Scientist: The target is an oxidoreductase from Rhodococcus, possibly one domain of it: MEGATVRSYDLNEEGGRVVAKDASDAGPGVVEFSRLDITDGDATESLFRSAARELGGIDVLVNIAGLQRSAIAEKITDGLFESIYRVNVLGTIHTNQSAYRIMQSAGTGAIINFGSMSGFTGELANATYGSSKGAVHTWTRTVAREWGPFEIRVNAVLP

The starting minibinder is: SSKINFIVINVSFGPGKPKEKPEYMSAEELSKLLSSGKSPEELLERMNDLLKKAKNAEERDKAAQSIVVVFIAYLIKNSSDDIQKLIALIVN

Colleague: All structures and binding changes here come from a model's predictions, not from measurements.

Scientist: What happens with N5T, K17L and K21E? Binder Asn5 hydrogen-bonds to the backbone of target Leu55, Gly57 and Asp59, while the lysines make little or no contact.

Colleague: The calculation strongly disfavors them and cannot place the binder reliably. Losing Asn5's side-chain bonds is a plausible cause, but the mutations aren't separated. We keep the starting design.

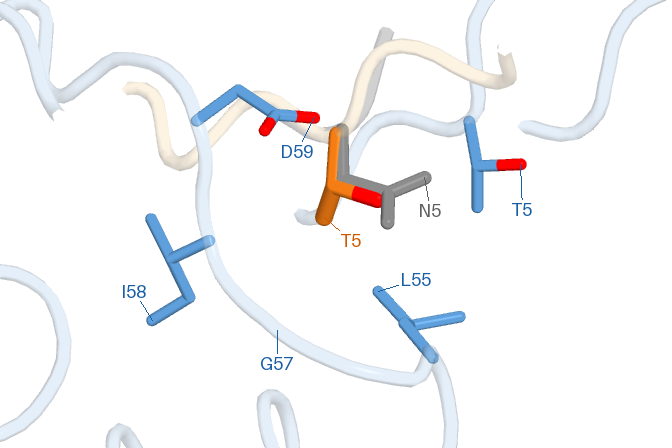
N5T near target Leu55, Gly57 and Asp59, with the old side chain gray, the new one orange and target residues blue. Here and below, any dashes link polar atoms that lie close in one sampled model; some don't hold up in repeat predictions, and the text doesn't count them.

Scientist: And S12V with I76Q? Binder Ser12 grazes target loops, and Ile76 rests against target Ser24, Ala26, Gly29 and Val31.

Colleague: That design is far less likely to bind, by the model, and is dropped. Gln76 hydrogen-bonds to the target's Gly29 backbone but leaves Ser24 and Ala26. A long polar side chain may fit poorly there, though Val12 could share the blame.

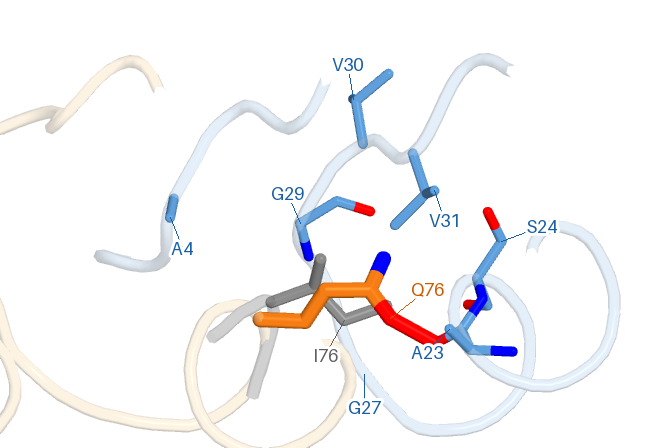
I76Q near target Ser24, Gly27, Gly29 and Val31.

Scientist: What about I76V alone, at that same spot?

Colleague: It is computed to be favorable and becomes the working design. Val76 gives up target Val31 but keeps Ser24, Ala26 and Gly29. A compact nonpolar group may simply sit more comfortably.

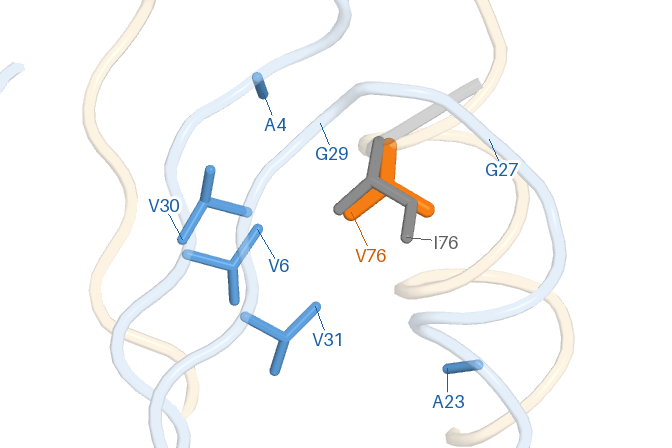
I76V near target Ala23, Gly29 and Val31.

Scientist: Next are K3R, P15L and L51M. Binder Lys3 lies against target Glu2, Pro15 skims Gln68, and Leu51 meets Pro159.

Colleague: The calculation favors the set, so it carries forward. Arg3 hydrogen-bonds to the backbone of target Glu2, Gly3 and Pro28, while Met51 retains Pro159 and Leu15 stays peripheral. Arginine's multiple donors may help, but no mutation earns the credit alone.

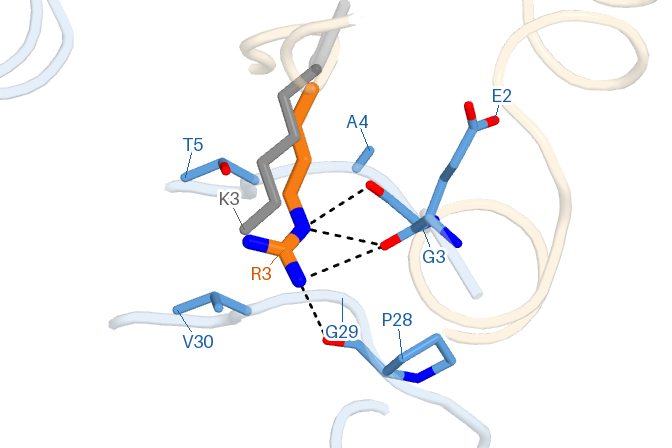
K3R near target Glu2, Gly3 and Pro28.

Scientist: How do E20R, L34V and V68Q fare? Binder Glu20 sits near the like-charged target Glu14, Leu34 brushes Ala26, and helical Val68 contacts Ile64.

Colleague: They are computed to be unfavorable and are discarded. Arg20 and Val34 find no lasting partner, and Gln68 only grazes target Ile64. Weakened hydrophobic contact may outweigh any relief from repulsion.

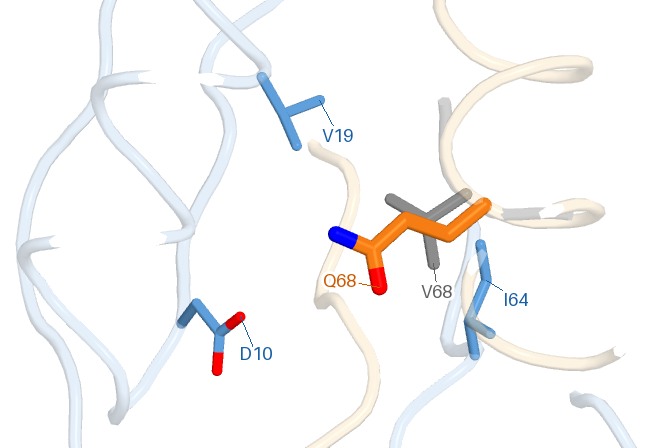
V68Q near target Asp10, Val19 and Ile64.

Scientist: And I9V? Ile9, on the binder's strand, reaches target Tyr9, Ile38, Phe48, Leu61, Asn63 and Thr95.

Colleague: The prediction hardly moves, and Ile9 stays. Valine loses target Leu61 and Asn63 but keeps the rest and the backbone pairing, which apparently suffices.

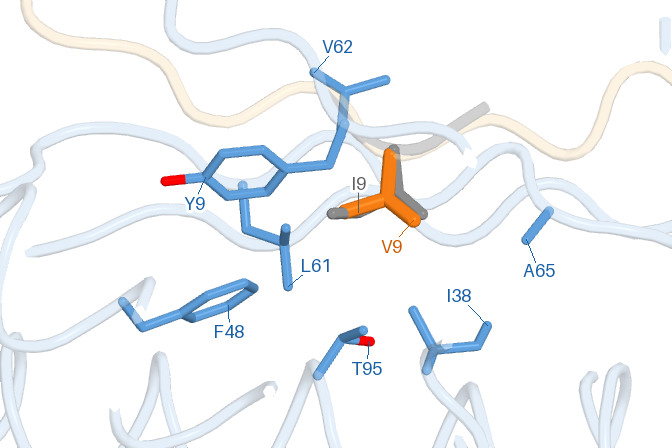
I9V near target Tyr9, Ile38, Phe48 and Thr95.

Scientist: What of S80Q with V91L? Binder Ser80 hydrogen-bonds to target Glu2, and Val91 leans on Ile112 and Arg153.

Colleague: This design is more likely to bind, by the model, and becomes the working design. Gln80 bonds to the backbone of target Met1 and Gly3, and Leu91 contacts Ala110, Arg153 and Val154. Extra reach at either position could be responsible.

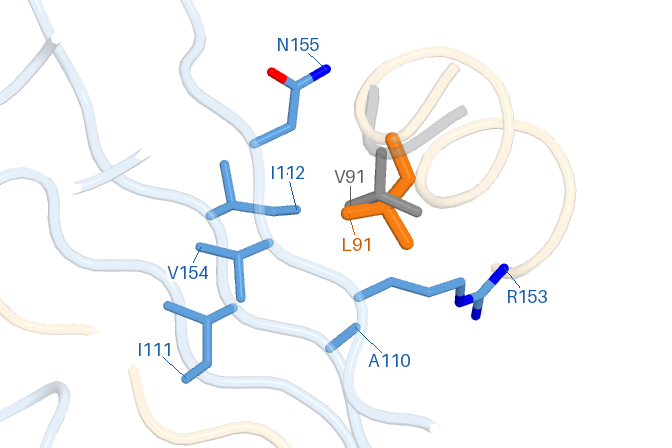
V91L near target Ala110, Arg153 and Val154.

Scientist: Then I87K, where the binder's isoleucine touches target Val60?

Colleague: The calculation disfavors it, so Ile87 remains. Lysine still reaches target Val60, but probably pays for bringing a charge to a nonpolar surface.

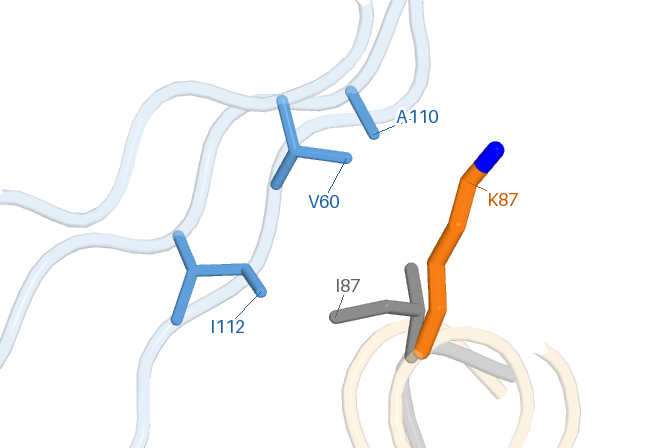
I87K near target Val60, Ala110 and Ile112.

Scientist: How about R3N, F6A and K19L? Binder Arg3 has its bonds to the target's backbone, Phe6 nestles among target Ala4, Val6, Val60 and Val62, and Lys19 forms a backbone bond with Asn12.

Colleague: Together they are computed to be highly unfavorable, and none is kept. Asn3 and Leu19 lose those bonds. Ala6 preserves the strand pairing but none of the ring's contacts, likely leaving a hydrophobic gap. Their individual shares are unknown.

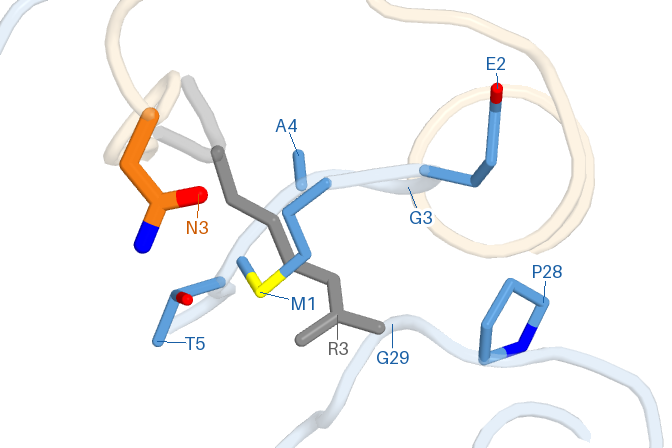
R3N near target Glu2, Gly3 and Pro28.

Scientist: What does I9V do in the current working design, where Ile9 has the same neighbors as before?

Colleague: Again the model sees about the same likelihood of binding, and we retain Ile9. Valine once more lets go of target Leu61 and Asn63, suggesting those contacts are dispensable.

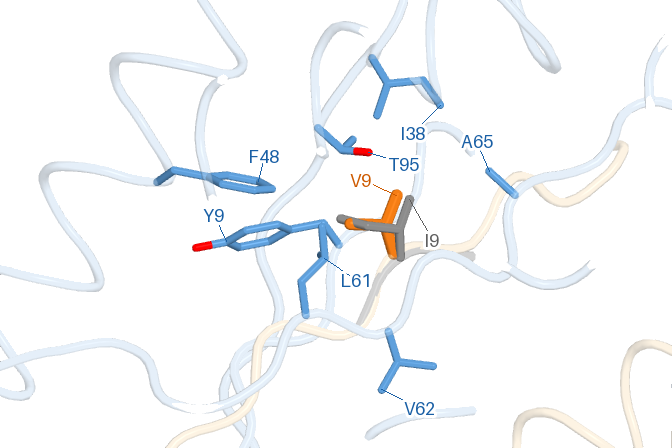
I9V near target Tyr9, Phe48 and Leu61.

Scientist: And I7M, K77M and L91Y? Binder Ile7 contacts target Tyr9, Phe48, Ile58 and Leu61, Lys77 skirts the Ala26 region, and Leu91 touches Ala110, Arg153 and Val154.

Colleague: The calculation heavily disfavors them, so the working design stands. Yet Met7 adds target Arg7 and Ala51, Met77 settles against Ala26, and Tyr91 gains backbone partners in Ile111 and Arg153. These contacts don't explain the decline, although losing a strand-friendly branched residue or adding bulk might.

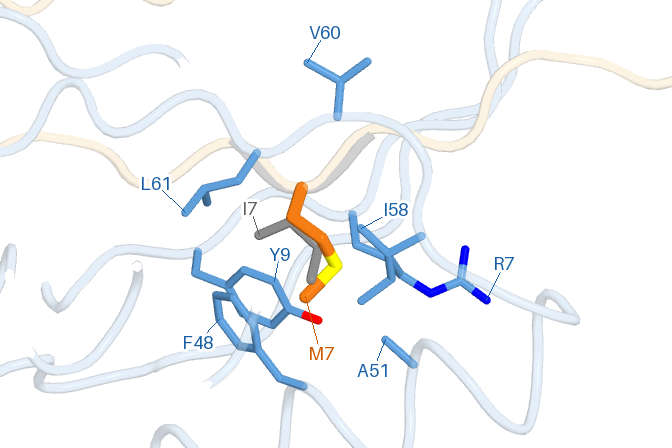
I7M near target Tyr9, Phe48, Ala51 and Leu61.

Scientist: What about G14Q? This binder loop glycine just brushes target Leu67 and Arg69.

Colleague: It is computed to be neutral and isn't adopted. Glutamine only skims the same target loop, so it probably has little to offer.

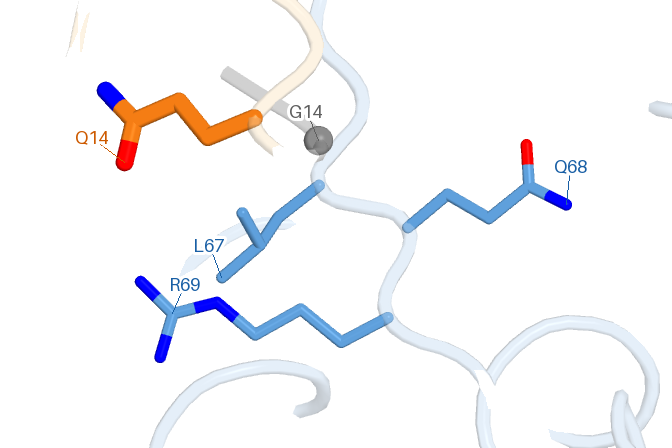
G14Q near target Leu67, Gln68 and Arg69.

Scientist: And Y24F? Binder Tyr24 lies against target Val19 and hydrogen-bonds to Asp22.

Colleague: The design is less likely to bind, by the model, so tyrosine stays. Phe24 holds no stable contact with the target. Since only the hydroxyl is removed, its bond to target Asp22 probably positions the ring.

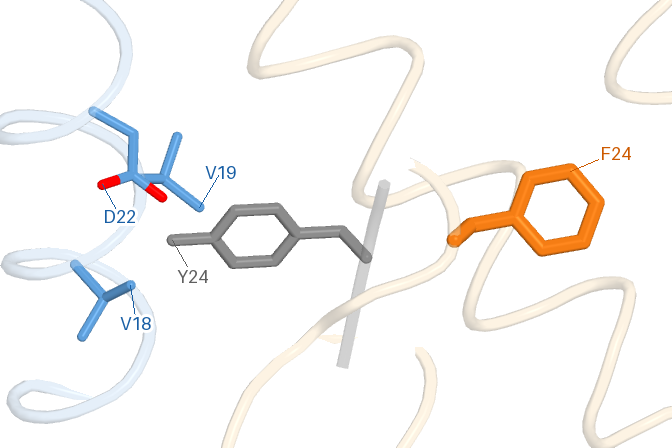
Y24F near target Val19 and Asp22.

Scientist: Next, K21R and L30M? Binder Lys21 rests on target Val18, and Leu30 grazes Asp22.

Colleague: The calculation is essentially indifferent, and neither carries forward. Both replacements make only glancing contact, consistent with conservative swaps at the interface's rim.

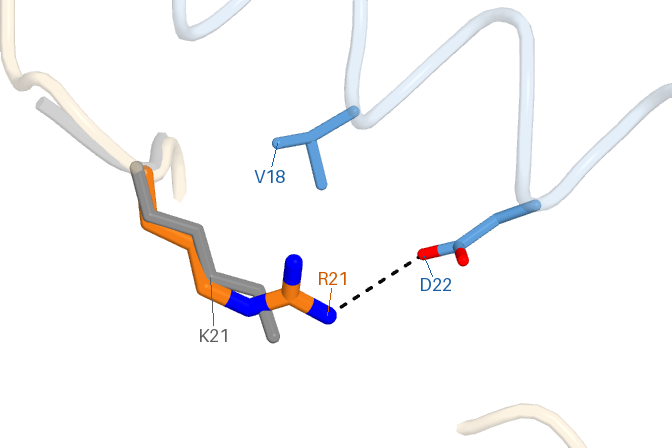
K21R near target Val18 and Asp22.

Scientist: What about I87L, at the binder position facing target Val60?

Colleague: It is computed to make little difference, so Ile87 is retained. Leucine keeps that contact. Given the lysine result, nonpolar character seems to matter more than exact shape.

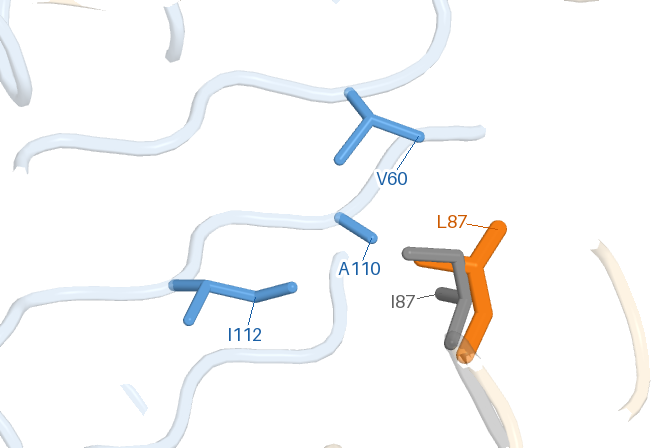
I87L near target Val60, Ala110 and Ile112.

Scientist: And A57D? This alanine in a binder helix has no regular target partner.

Colleague: The calculation favors it, and it joins the working design. Asp57 forms a salt bridge with target Arg69 and hydrogen-bonds to Ser70's side chain and backbone. Binder Arg60 also bonds to target Ser70. The carboxylate likely helps by complementing this polar, positively charged loop.

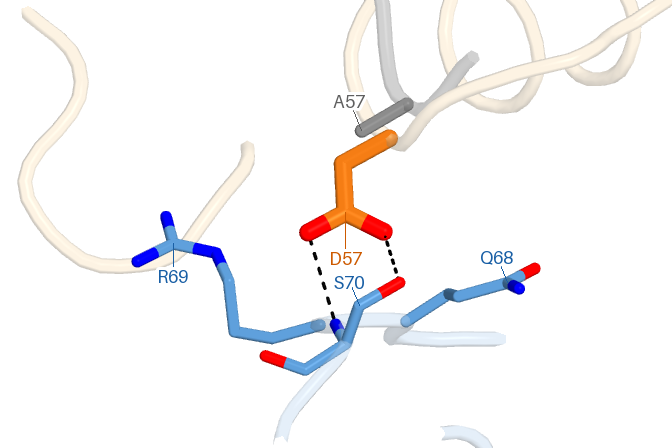
A57D near target Gln68, Arg69 and Ser70.

Scientist: How do K32E, R60I and V69Y turn out? Binder Lys32 is clear of the target, Arg60 engages target Gln68 and Ser70, and Val69 sits against Val19 and Ala23.

Colleague: They make binding much less likely, by the model, and are set aside. Glu32 remains unengaged, and Ile60 loses the bond to target Ser70. Tyr69 leaves the nonpolar patch and bonds to target Asp22, while binder Tyr24 loses that partner. The tyrosines may compete, though no mutation is isolated.

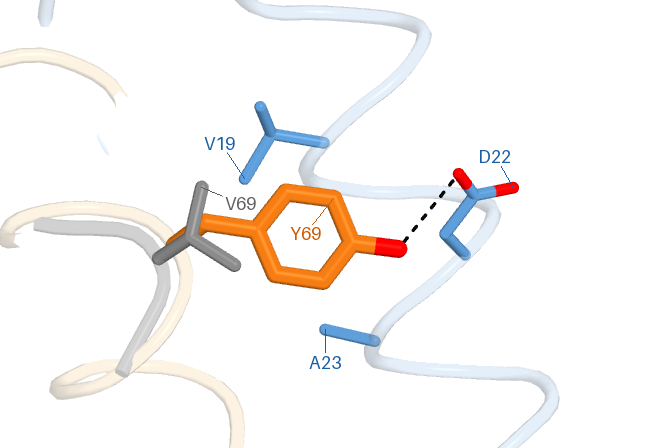
V69Y near target Val19, Asp22 and Ala23.

Scientist: Which design is best overall?

Colleague: The one carrying K3R, P15L, L51M, A57D, I76V, S80Q and V91L. It has a confidently modelled interface and is far more likely to bind than the start, by the model: SSRINFIVINVSFGLGKPKEKPEYMSAEELSKLLSSGKSPEELLERMNDLMKKAKNDEERDKAAQSIVVVFIAYLVKNSQDDIQKLIALILN

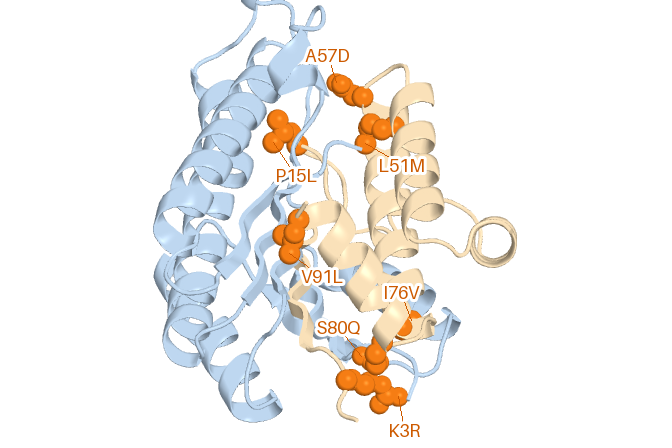
The final complex, with the target pale blue, the binder pale orange and side chains that differ from the start as orange spheres.

Scientist: So what does this target want from a binder?

Colleague: The predictions favor a strand, binder residues 5 to 10, paired between the target's strands around Arg7 and Val62. It carries Asn5 for backbone hydrogen bonds, aromatic Phe6, branched Ile7, and isoleucine or valine at 9. Binder helices supply compact nonpolar groups at 68, 69 and 76, isoleucine or leucine at 87, and leucine at 91. Several of these preferences rest on combined mutations.

Around that core, the model favors well-matched polar groups: binder Asp57 and Arg60 at the target's Arg69–Ser70 loop, Tyr24 at target Asp22, and, less certainly, Arg3 and Gln80 at the target's N-terminus. It argues against charge at binder position 87 and removing Tyr24's hydroxyl, and more tentatively against shrinking Phe6, putting glutamine at 68 or 76, or placing tyrosine at 69 or 91.